Biochemist: The starting design is an antibody Fv against a DUF2158 domain-containing protein from Pseudomonadota.

The target reads: MDLKPGDIVMLKSGGQAMTVAEAGEDSAVCLWMGEEGDLFRETLPLAVLDSIAVEVDDEDDNDDLDEDEQTKVA

The Fv reads: VH: EVQLVESGGGLVQPGGSLRLSCAASGFESEFYFIHWVRQAPGKGLEWLGEIFAGDGLTDYADSVKGRFTISADTSKNTAYLQMNSLRAEDTAVYYCAREGLDDDSFALDYWGQGTLVTVSS VL: DIQMTQSPSSLSASVGDRVTITCRASQDIISRLAWYQQKPGKAPKLLIYSADTLQSGVPSRFSGSGSGTDFTLTISSLQPEDFATYYCQQNKYSKNTFGQGTKVEIK

The predicted pose of the binder on its target:
Amino acid sequence: MDLKPGDIVMLKSGGQAMTVAEAGEDSAVCLWMGEEGDLFRETLPLAVLDSIAVEVDDEDDNDDLDEDEQTKVA
Amino acid sequence: EVQLVESGGGLVQPGGSLRLSCAASGFESEFYFIHWVRQAPGKGLEWLGEIFAGDGLTDYADSVKGRFTISADTSKNTAYLQMNSLRAEDTAVYYCAREGLDDDSFALDYWGQGTLVTVSS
Amino acid sequence: DIQMTQSPSSLSASVGDRVTITCRASQDIISRLAWYQQKPGKAPKLLIYSADTLQSGVPSRFSGSGSGTDFTLTISSLQPEDFATYYCQQNKYSKNTFGQGTKVEIK
Repeated sequence: MDLKPGDIVMLKSGGQAMTVAEAGEDSAVCLWMGEEGDLFRETLPLAVLDSIAVEVDDEDDNDDLDEDEQTKVA
Repeated sequence: EVQLVESGGGLVQPGGSLRLSCAASGFESEFYFIHWVRQAPGKGLEWLGEIFAGDGLTDYADSVKGRFTISADTSKNTAYLQMNSLRAEDTAVYYCAREGLDDDSFALDYWGQGTLVTVSS
Repeated sequence: DIQMTQSPSSLSASVGDRVTITCRASQDIISRLAWYQQKPGKAPKLLIYSADTLQSGVPSRFSGSGSGTDFTLTISSLQPEDFATYYCQQNKYSKNTFGQGTKVEIK
């Protein structure tokens, strides 16, 4: 998994999305907002991270209802 | 070489507003946190807030939340501190500083020289 | 907010003395603790990060130790240029906070 600043990740166990601020060989500095709006950062091993949502999405012409919403954070 | 230069300090009346600038050079501020820290005359350092310039995420000390706003313009490599509803106790030297992310430091590795804000009638 | 308490608030010492300054956090900050030196009229300068790691260019007479809630900055042999005020800062939790400072004065 090659991460770059600005990439969006989450823990493999789930939880909120986090923004990568810096990526190293085995770890990344990840940013997130706490429930009270506090801004946190922590270095996390790449082994516990998954990247999430890489596409922005399309318009709708939609009649479809879609169950696959994806979130992109920039 | 990494440098930070604050500007915009001066004399202002109570209730007034002032915008400080933190011009960065020698690094891409988009990938770093920039912090604002002040020091009242004869007093210690007081952390005011921070911004991750690339995505505009901010946080503030409770003492200034609602009155001060931090922003950044990455095309100018500059962060700003907008100060509103100024009071005499806001008189201080205002510093900006960069947070190092390398080696998990999270410490303020480079500081500007400071700019003086005086709030007085 | 997490409170950072330094001891002592000030001290007087002679060149060559060993100086020890402590910093206590109100909550466990693991090792997310930095030390800064500030001389009159100047901006602070980073000395130590991650509790015990010396910033590049800082003389080896400076050292840091501790983890959890109790931290120490030591200057092994005080030099004339070390008379300054020293601050600790936690950076584990949001709303980074500084200790109140320790002024080291010449005796």

How does it sit?

Structural biologist: It has no reliable placement on the target. Every structure and binding outcome here is computed, not measured. Numbering is sequential along each chain, with H: for heavy, L: for light and no prefix for the target.

Biochemist: Tell me whether H:Glu99Arg with H:Phe106Asn, both in CDR-H3, leaves predicted binding better or worse.

Structural biologist: Worse. The mutant also lacks a dependable pose, so contacts cannot say why. The start remains the parent sequence, our best so far.

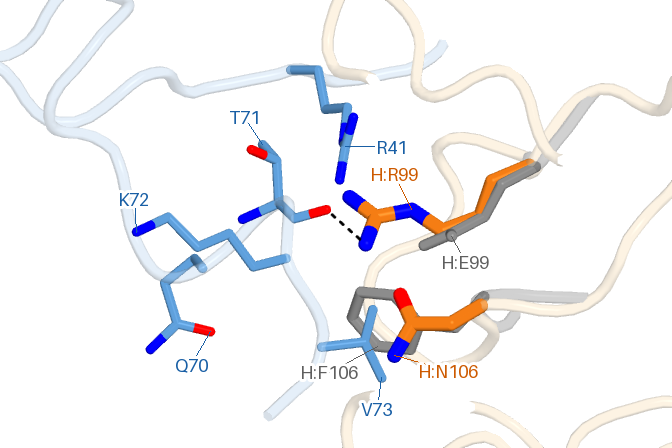
H:Glu99Arg and H:Phe106Asn near Arg41 and Gln70 to Val73, with the old binder overlaid on the new pose, old side chains gray, new ones orange and target residues blue. In every panel, a dashed line is a polar contact in that particular model; the text goes by what most predictions agree on, which may be fewer bonds.

Biochemist: Is H:Asp104Gly in CDR-H3 with L:Ser31Asp in CDR-L1 an improvement or a regression?

Structural biologist: Neither; predicted binding is on par. Placement stays uncertain, and the parent sequence stands.

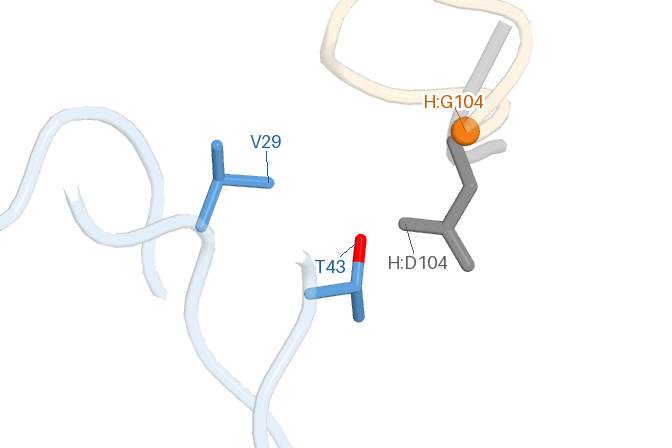
H:Asp104Gly with target Val29 and Thr43.

Biochemist: Does H:Asp104Gly with L:Ser94Pro in CDR-L3 weaken binding?

Structural biologist: No, it is predicted to strengthen it, and both carry forward. A defined pose emerges, with L:Pro94 against Asp38, Leu39 and Phe40. H:Gly104 makes no lasting contact, so I suspect the proline, whose ring may stiffen the loop against that target strand.

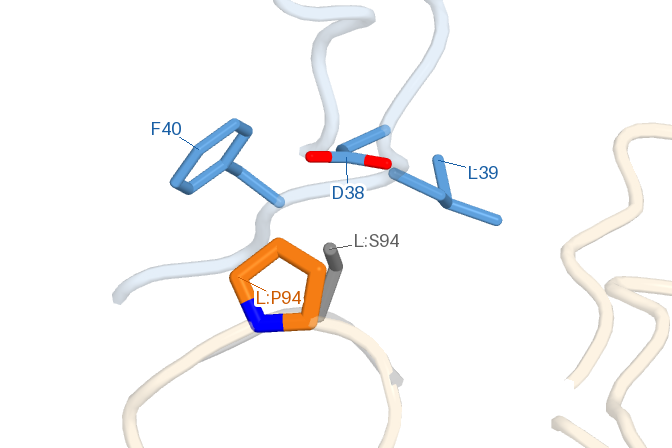
L:Ser94Pro with target Asp38, Leu39 and Phe40.

Biochemist: What's the verdict on H:Glu99Trp with L:Pro94Tyr? The glutamate forms a salt bridge with Arg41, and the proline lies along that strand.

Structural biologist: Unfavourable, with much weaker predicted binding and no trustworthy pose. Tryptophan cannot balance the arginine's charge, and tyrosine may not fit the proline's place. Either could be responsible.

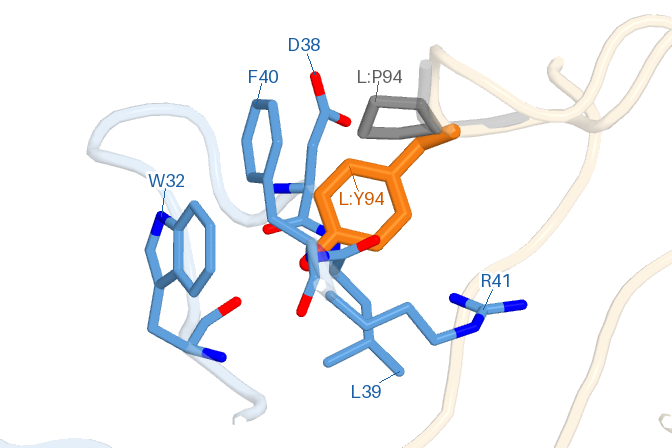
L:Pro94Tyr, overlaid on the parent pose, with Trp32 and Asp38 to Arg41.

Biochemist: H:Glu50 in CDR-H2 touches Leu39 and pairs with Arg41, while L:Lys92 pairs with Glu42. Is H:Glu50Trp with L:Lys92Tyr better or worse?

Structural biologist: Far worse in the prediction. The pose dissolves, plausibly because aromatic rings replace two complementary charges.

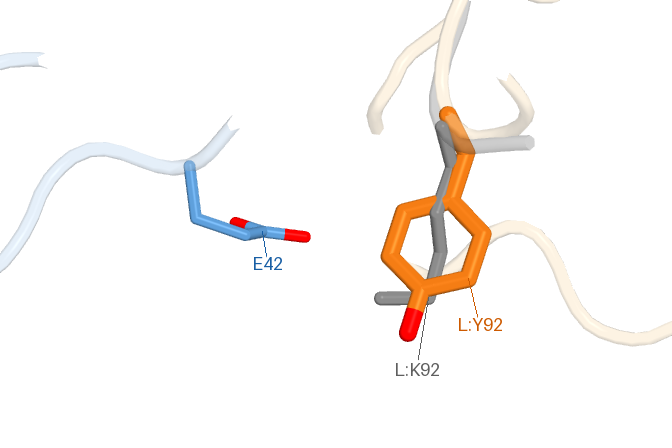
L:Lys92Tyr, overlaid on the parent pose, with Glu42.

Biochemist: H:Phe33 in CDR-H1 rests on Leu31, Leu39 and Arg41, and H:Asp102 in CDR-H3 on Glu22. Does H:Phe33Ser with H:Asp102Met improve on the parent sequence or regress?

Structural biologist: It is a large predicted regression, with no settled placement. Serine probably leaves the two leucines uncovered, though the methionine may contribute.

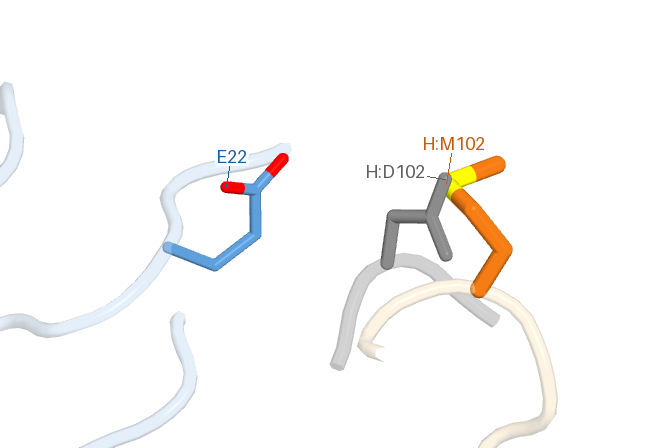
H:Asp102Met, overlaid on the parent pose, with Glu22.

Biochemist: Does H:Glu50Asn with L:Arg32Gly weaken binding? The old residues form salt bridges with Arg41 and Glu42, respectively.

Structural biologist: Yes, sharply, the model says, and the pose is lost. Asparagine is not bulky, so missing charge partners seem a likelier cause than crowding.

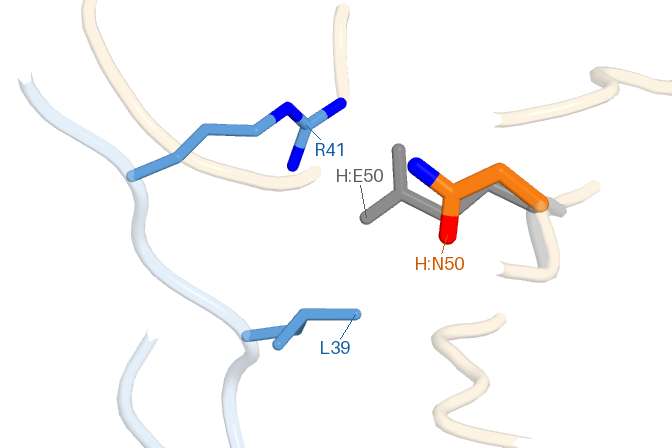
H:Glu50Asn, overlaid on the parent pose, with Leu39 and Arg41.

Biochemist: And the verdict on H:Asp55Lys with L:Ile30Asp? The CDR-H2 aspartate grazes Thr19, and the CDR-L1 isoleucine has no regular partner.

Structural biologist: Neutral. Predicted binding is about unchanged, so neither is kept. H:Lys55 also just brushes Thr19, and L:Asp30 stays free. Elsewhere, H:Asp59 leaves Leu39 and the bridge from L:Lys92 to Glu42 opens, which suggests that bridge alone is dispensable.

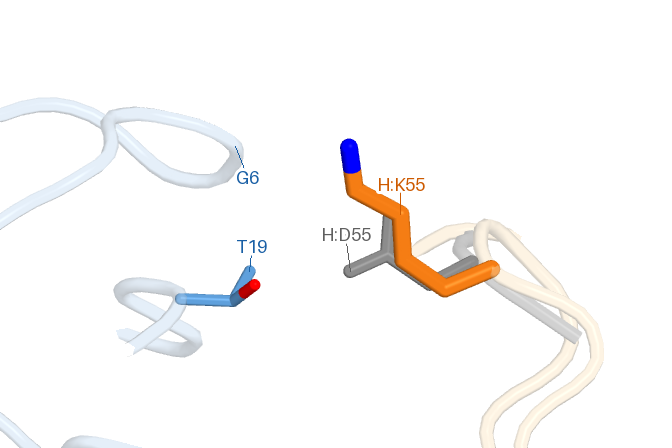
H:Asp55Lys with target Gly6 and Thr19.

Biochemist: H:Phe31 lies against Pro5, and H:Phe33 against Leu31, Leu39 and Arg41. Does H:Phe31Leu with H:Phe33Trp leave binding better or worse?

Structural biologist: Much worse, as modelled, with no convincing pose. Both stay hydrophobic, so shape may be the problem: leucine could cover too little, or tryptophan could crowd the strands.

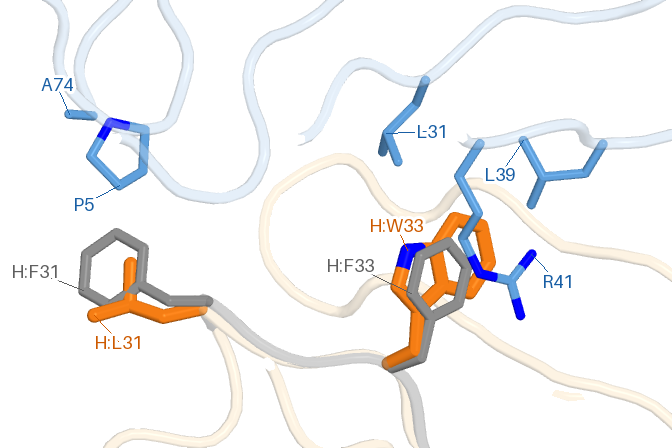
H:Phe31Leu and H:Phe33Trp, overlaid on the parent pose, with Pro5, Leu31, Leu39 and Arg41.

Biochemist: Is H:Ser29Phe with L:Pro94Ser a gain or a setback? The CDR-H1 serine has no stable contact, while the proline meets Asp38 to Phe40.

Structural biologist: A predicted setback. Placement becomes uncertain again, which fits a role for the proline, although the phenylalanine could also hurt.

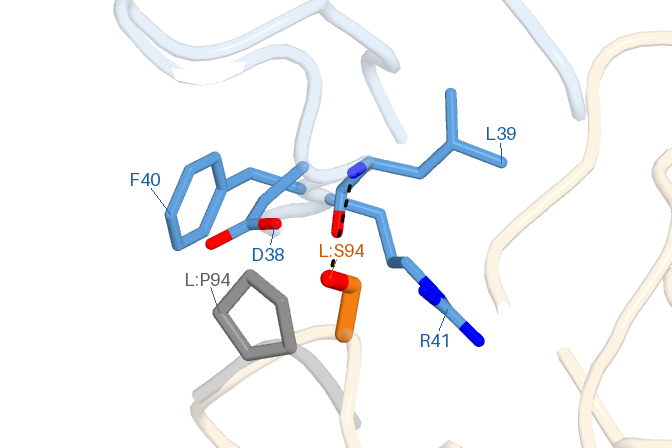
L:Pro94Ser with target Asp38 to Arg41.

Biochemist: H:Phe52 in CDR-H2 covers Ala21 and Leu31, and L:Asn96 in CDR-L3 skims Arg41. Does H:Phe52Val with L:Asn96Phe weaken binding?

Structural biologist: No, predicted binding strengthens, making this the parent sequence. H:Val52 keeps Leu31, and L:Phe96 packs against Arg41, as aromatic rings often do with arginine. H:Phe31 gains Gly6 and Thr19, H:Phe33 trades Leu39 for Ala21, and H:Asp102 stops packing against Glu22. The smaller valine may let CDR-H1 settle in, but I cannot divide the credit.

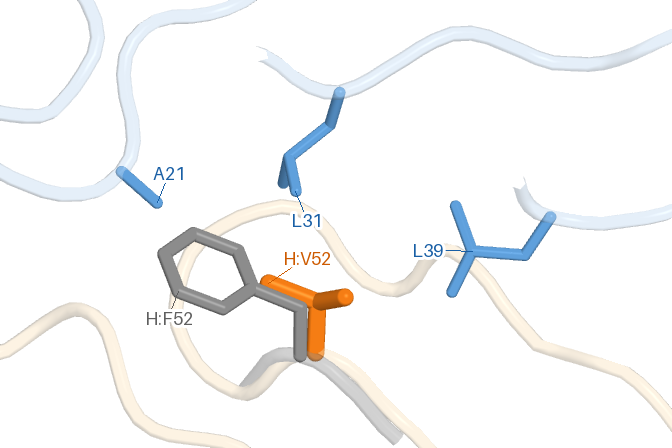
H:Phe52Val with target Ala21, Leu31 and Leu39.

Biochemist: What about H:Glu28Asp with H:Asp102Glu? H:Glu28 in CDR-H1 has no consistent partner, and H:Asp102 sits near the like-charged Glu22.

Structural biologist: Strongly unfavourable for predicted binding. Neither new residue holds a contact, yet H:Phe31 loses Gly6 and Thr19, and H:Phe33 loses Ala21. Shortening residue 28 might shift CDR-H1 indirectly.

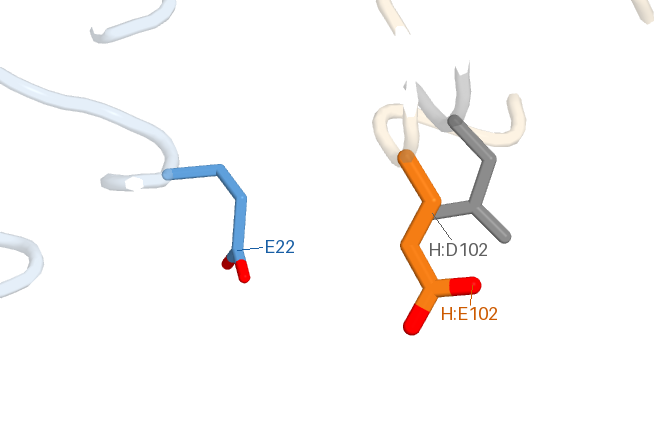
H:Asp102Glu with target Glu22.

Biochemist: Tell me whether L:Pro94Ser with L:Phe96Asn binds better or worse. Those residues currently engage Asp38 to Phe40 and Arg41.

Structural biologist: Worse, by prediction. L:Ser94 keeps only Asp38, and L:Asn96 hardly reaches Arg41. H:Val52 picks up Leu39, but H:Phe33 loses Ala21, and H:Asp59 loses Asp38 and its hydrogen bond to the Leu39 backbone. The two rings together appear to brace this strand.

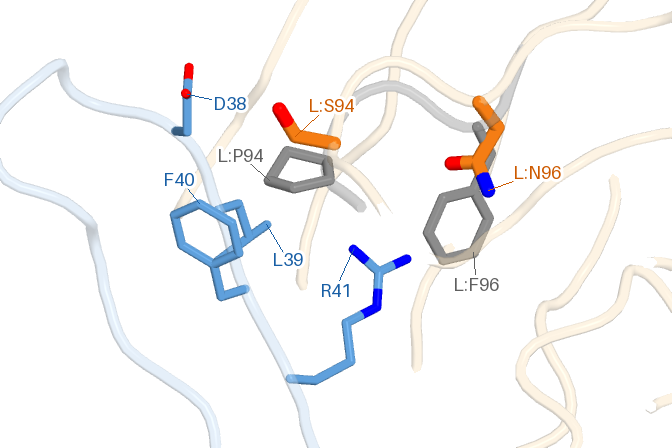
L:Pro94Ser and L:Phe96Asn with target Asp38 to Arg41.

Biochemist: H:Phe33 now touches Ala21, Leu31 and Arg41, and H:Asp102 is still near Glu22. Is H:Phe33Leu with H:Asp102Glu an improvement or a regression?

Structural biologist: A predicted improvement, and both are kept. H:Leu33 touches only Leu31, H:Glu102 just grazes Glu22, and H:Leu57 loses Leu39, so extra contact is not the explanation. Leucine may fit more comfortably, or charge repulsion may ease. H:Asp102Glu also appears in the poor H:Glu28Asp mutant, so context seems to matter.

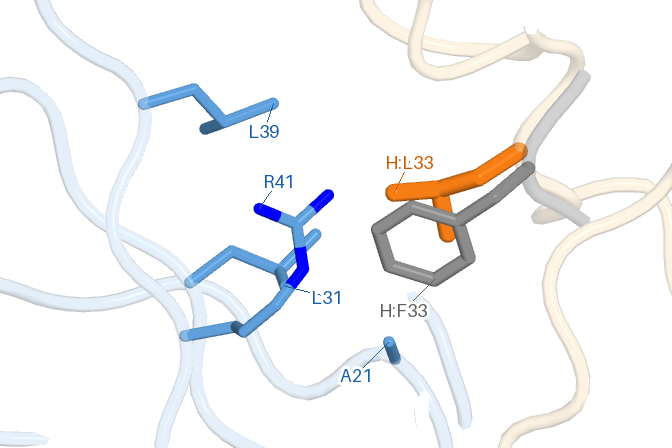
H:Phe33Leu with target Ala21, Leu31, Leu39 and Arg41.

Biochemist: Does H:Ser29Phe with L:Ser31Asn weaken binding? H:Ser29 now brushes Pro5, and L:Ser31 makes no persistent contact.

Structural biologist: Yes, by a wide predicted margin. Neither replacement engages the target, and H:Phe31 again loses Gly6 and Thr19. A bulky residue 29 may distort CDR-H1, though it is never tested alone.

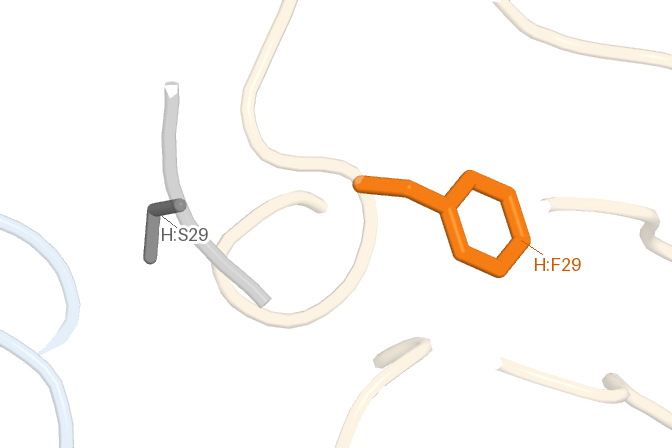
H:Ser29Phe, with the old binder overlaid on the new pose and no target residue near enough to draw.

Biochemist: What's the verdict on H:Gly54Ser with H:Asp55Lys in CDR-H2? The glycine has no steady partner, and the aspartate lightly touches Thr19.

Structural biologist: Favourable: predicted binding improves, and both stay. H:Ser54 remains free, while H:Lys55 skims Gly6, Ile8 and Thr19. Such light contacts explain little. Lysine might suit this acidic target, but its earlier pairing is neutral, so it cannot take sole credit.

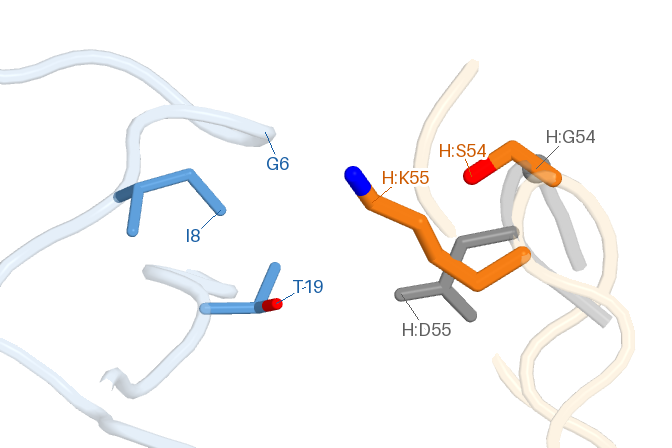
H:Gly54Ser and H:Asp55Lys with target Gly6, Ile8 and Thr19.

Biochemist: Which design is best overall?

Structural biologist: That mutant, with a confident interface and far better predicted binding than the start. It carries H:Phe33Leu, H:Phe52Val, H:Gly54Ser, H:Asp55Lys, H:Asp102Glu, H:Asp104Gly, L:Ser94Pro and L:Asn96Phe.

It reads: VH: EVQLVESGGGLVQPGGSLRLSCAASGFESEFYLIHWVRQAPGKGLEWLGEIVASKGLTDYADSVKGRFTISADTSKNTAYLQMNSLRAEDTAVYYCAREGLEDGSFALDYWGQGTLVTVSS VL: DIQMTQSPSSLSASVGDRVTITCRASQDIISRLAWYQQKPGKAPKLLIYSADTLQSGVPSRFSGSGSGTDFTLTISSLQPEDFATYYCQQNKYPKFTFGQGTKVEIK

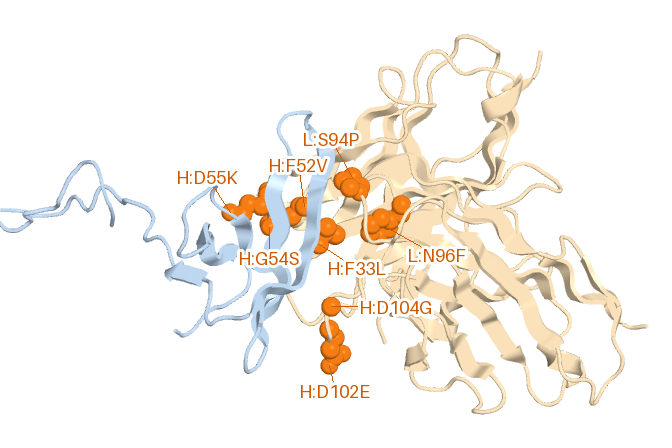
The final complex, target pale blue and binder pale orange, with side chains that differ from the start as orange spheres.

Biochemist: So what does this target want?

Structural biologist: The predictions favour complementary charges along its Asp38 to Glu42 strand. The acids H:Glu50 and H:Glu99 hold Arg41, flanked by aromatic H:Phe106 and L:Phe96. Basic L:Arg32 and L:Lys92 meet Glu42, and L:Lys95 meets Asp38. Rigid L:Pro94 lies along the strand, while H:Asp59 hydrogen-bonds to the Leu39 backbone.

On the neighbouring nonpolar surface, they favour hydrophobic side chains of the right size: aromatic H:Phe31 across Pro5, Gly6, Thr19, Ala21 and Leu31, smaller H:Leu33 and H:Val52 on Leu31, H:Leu57 on Met33, and H:Leu101 by Ala21.

Because the mutations come in pairs, individual blame is tentative. Still, the predictions argue against removing the acids around Arg41, replacing L:Pro94, putting serine or tryptophan at H:33, or disturbing H:28 and H:29, which may position H:Phe31.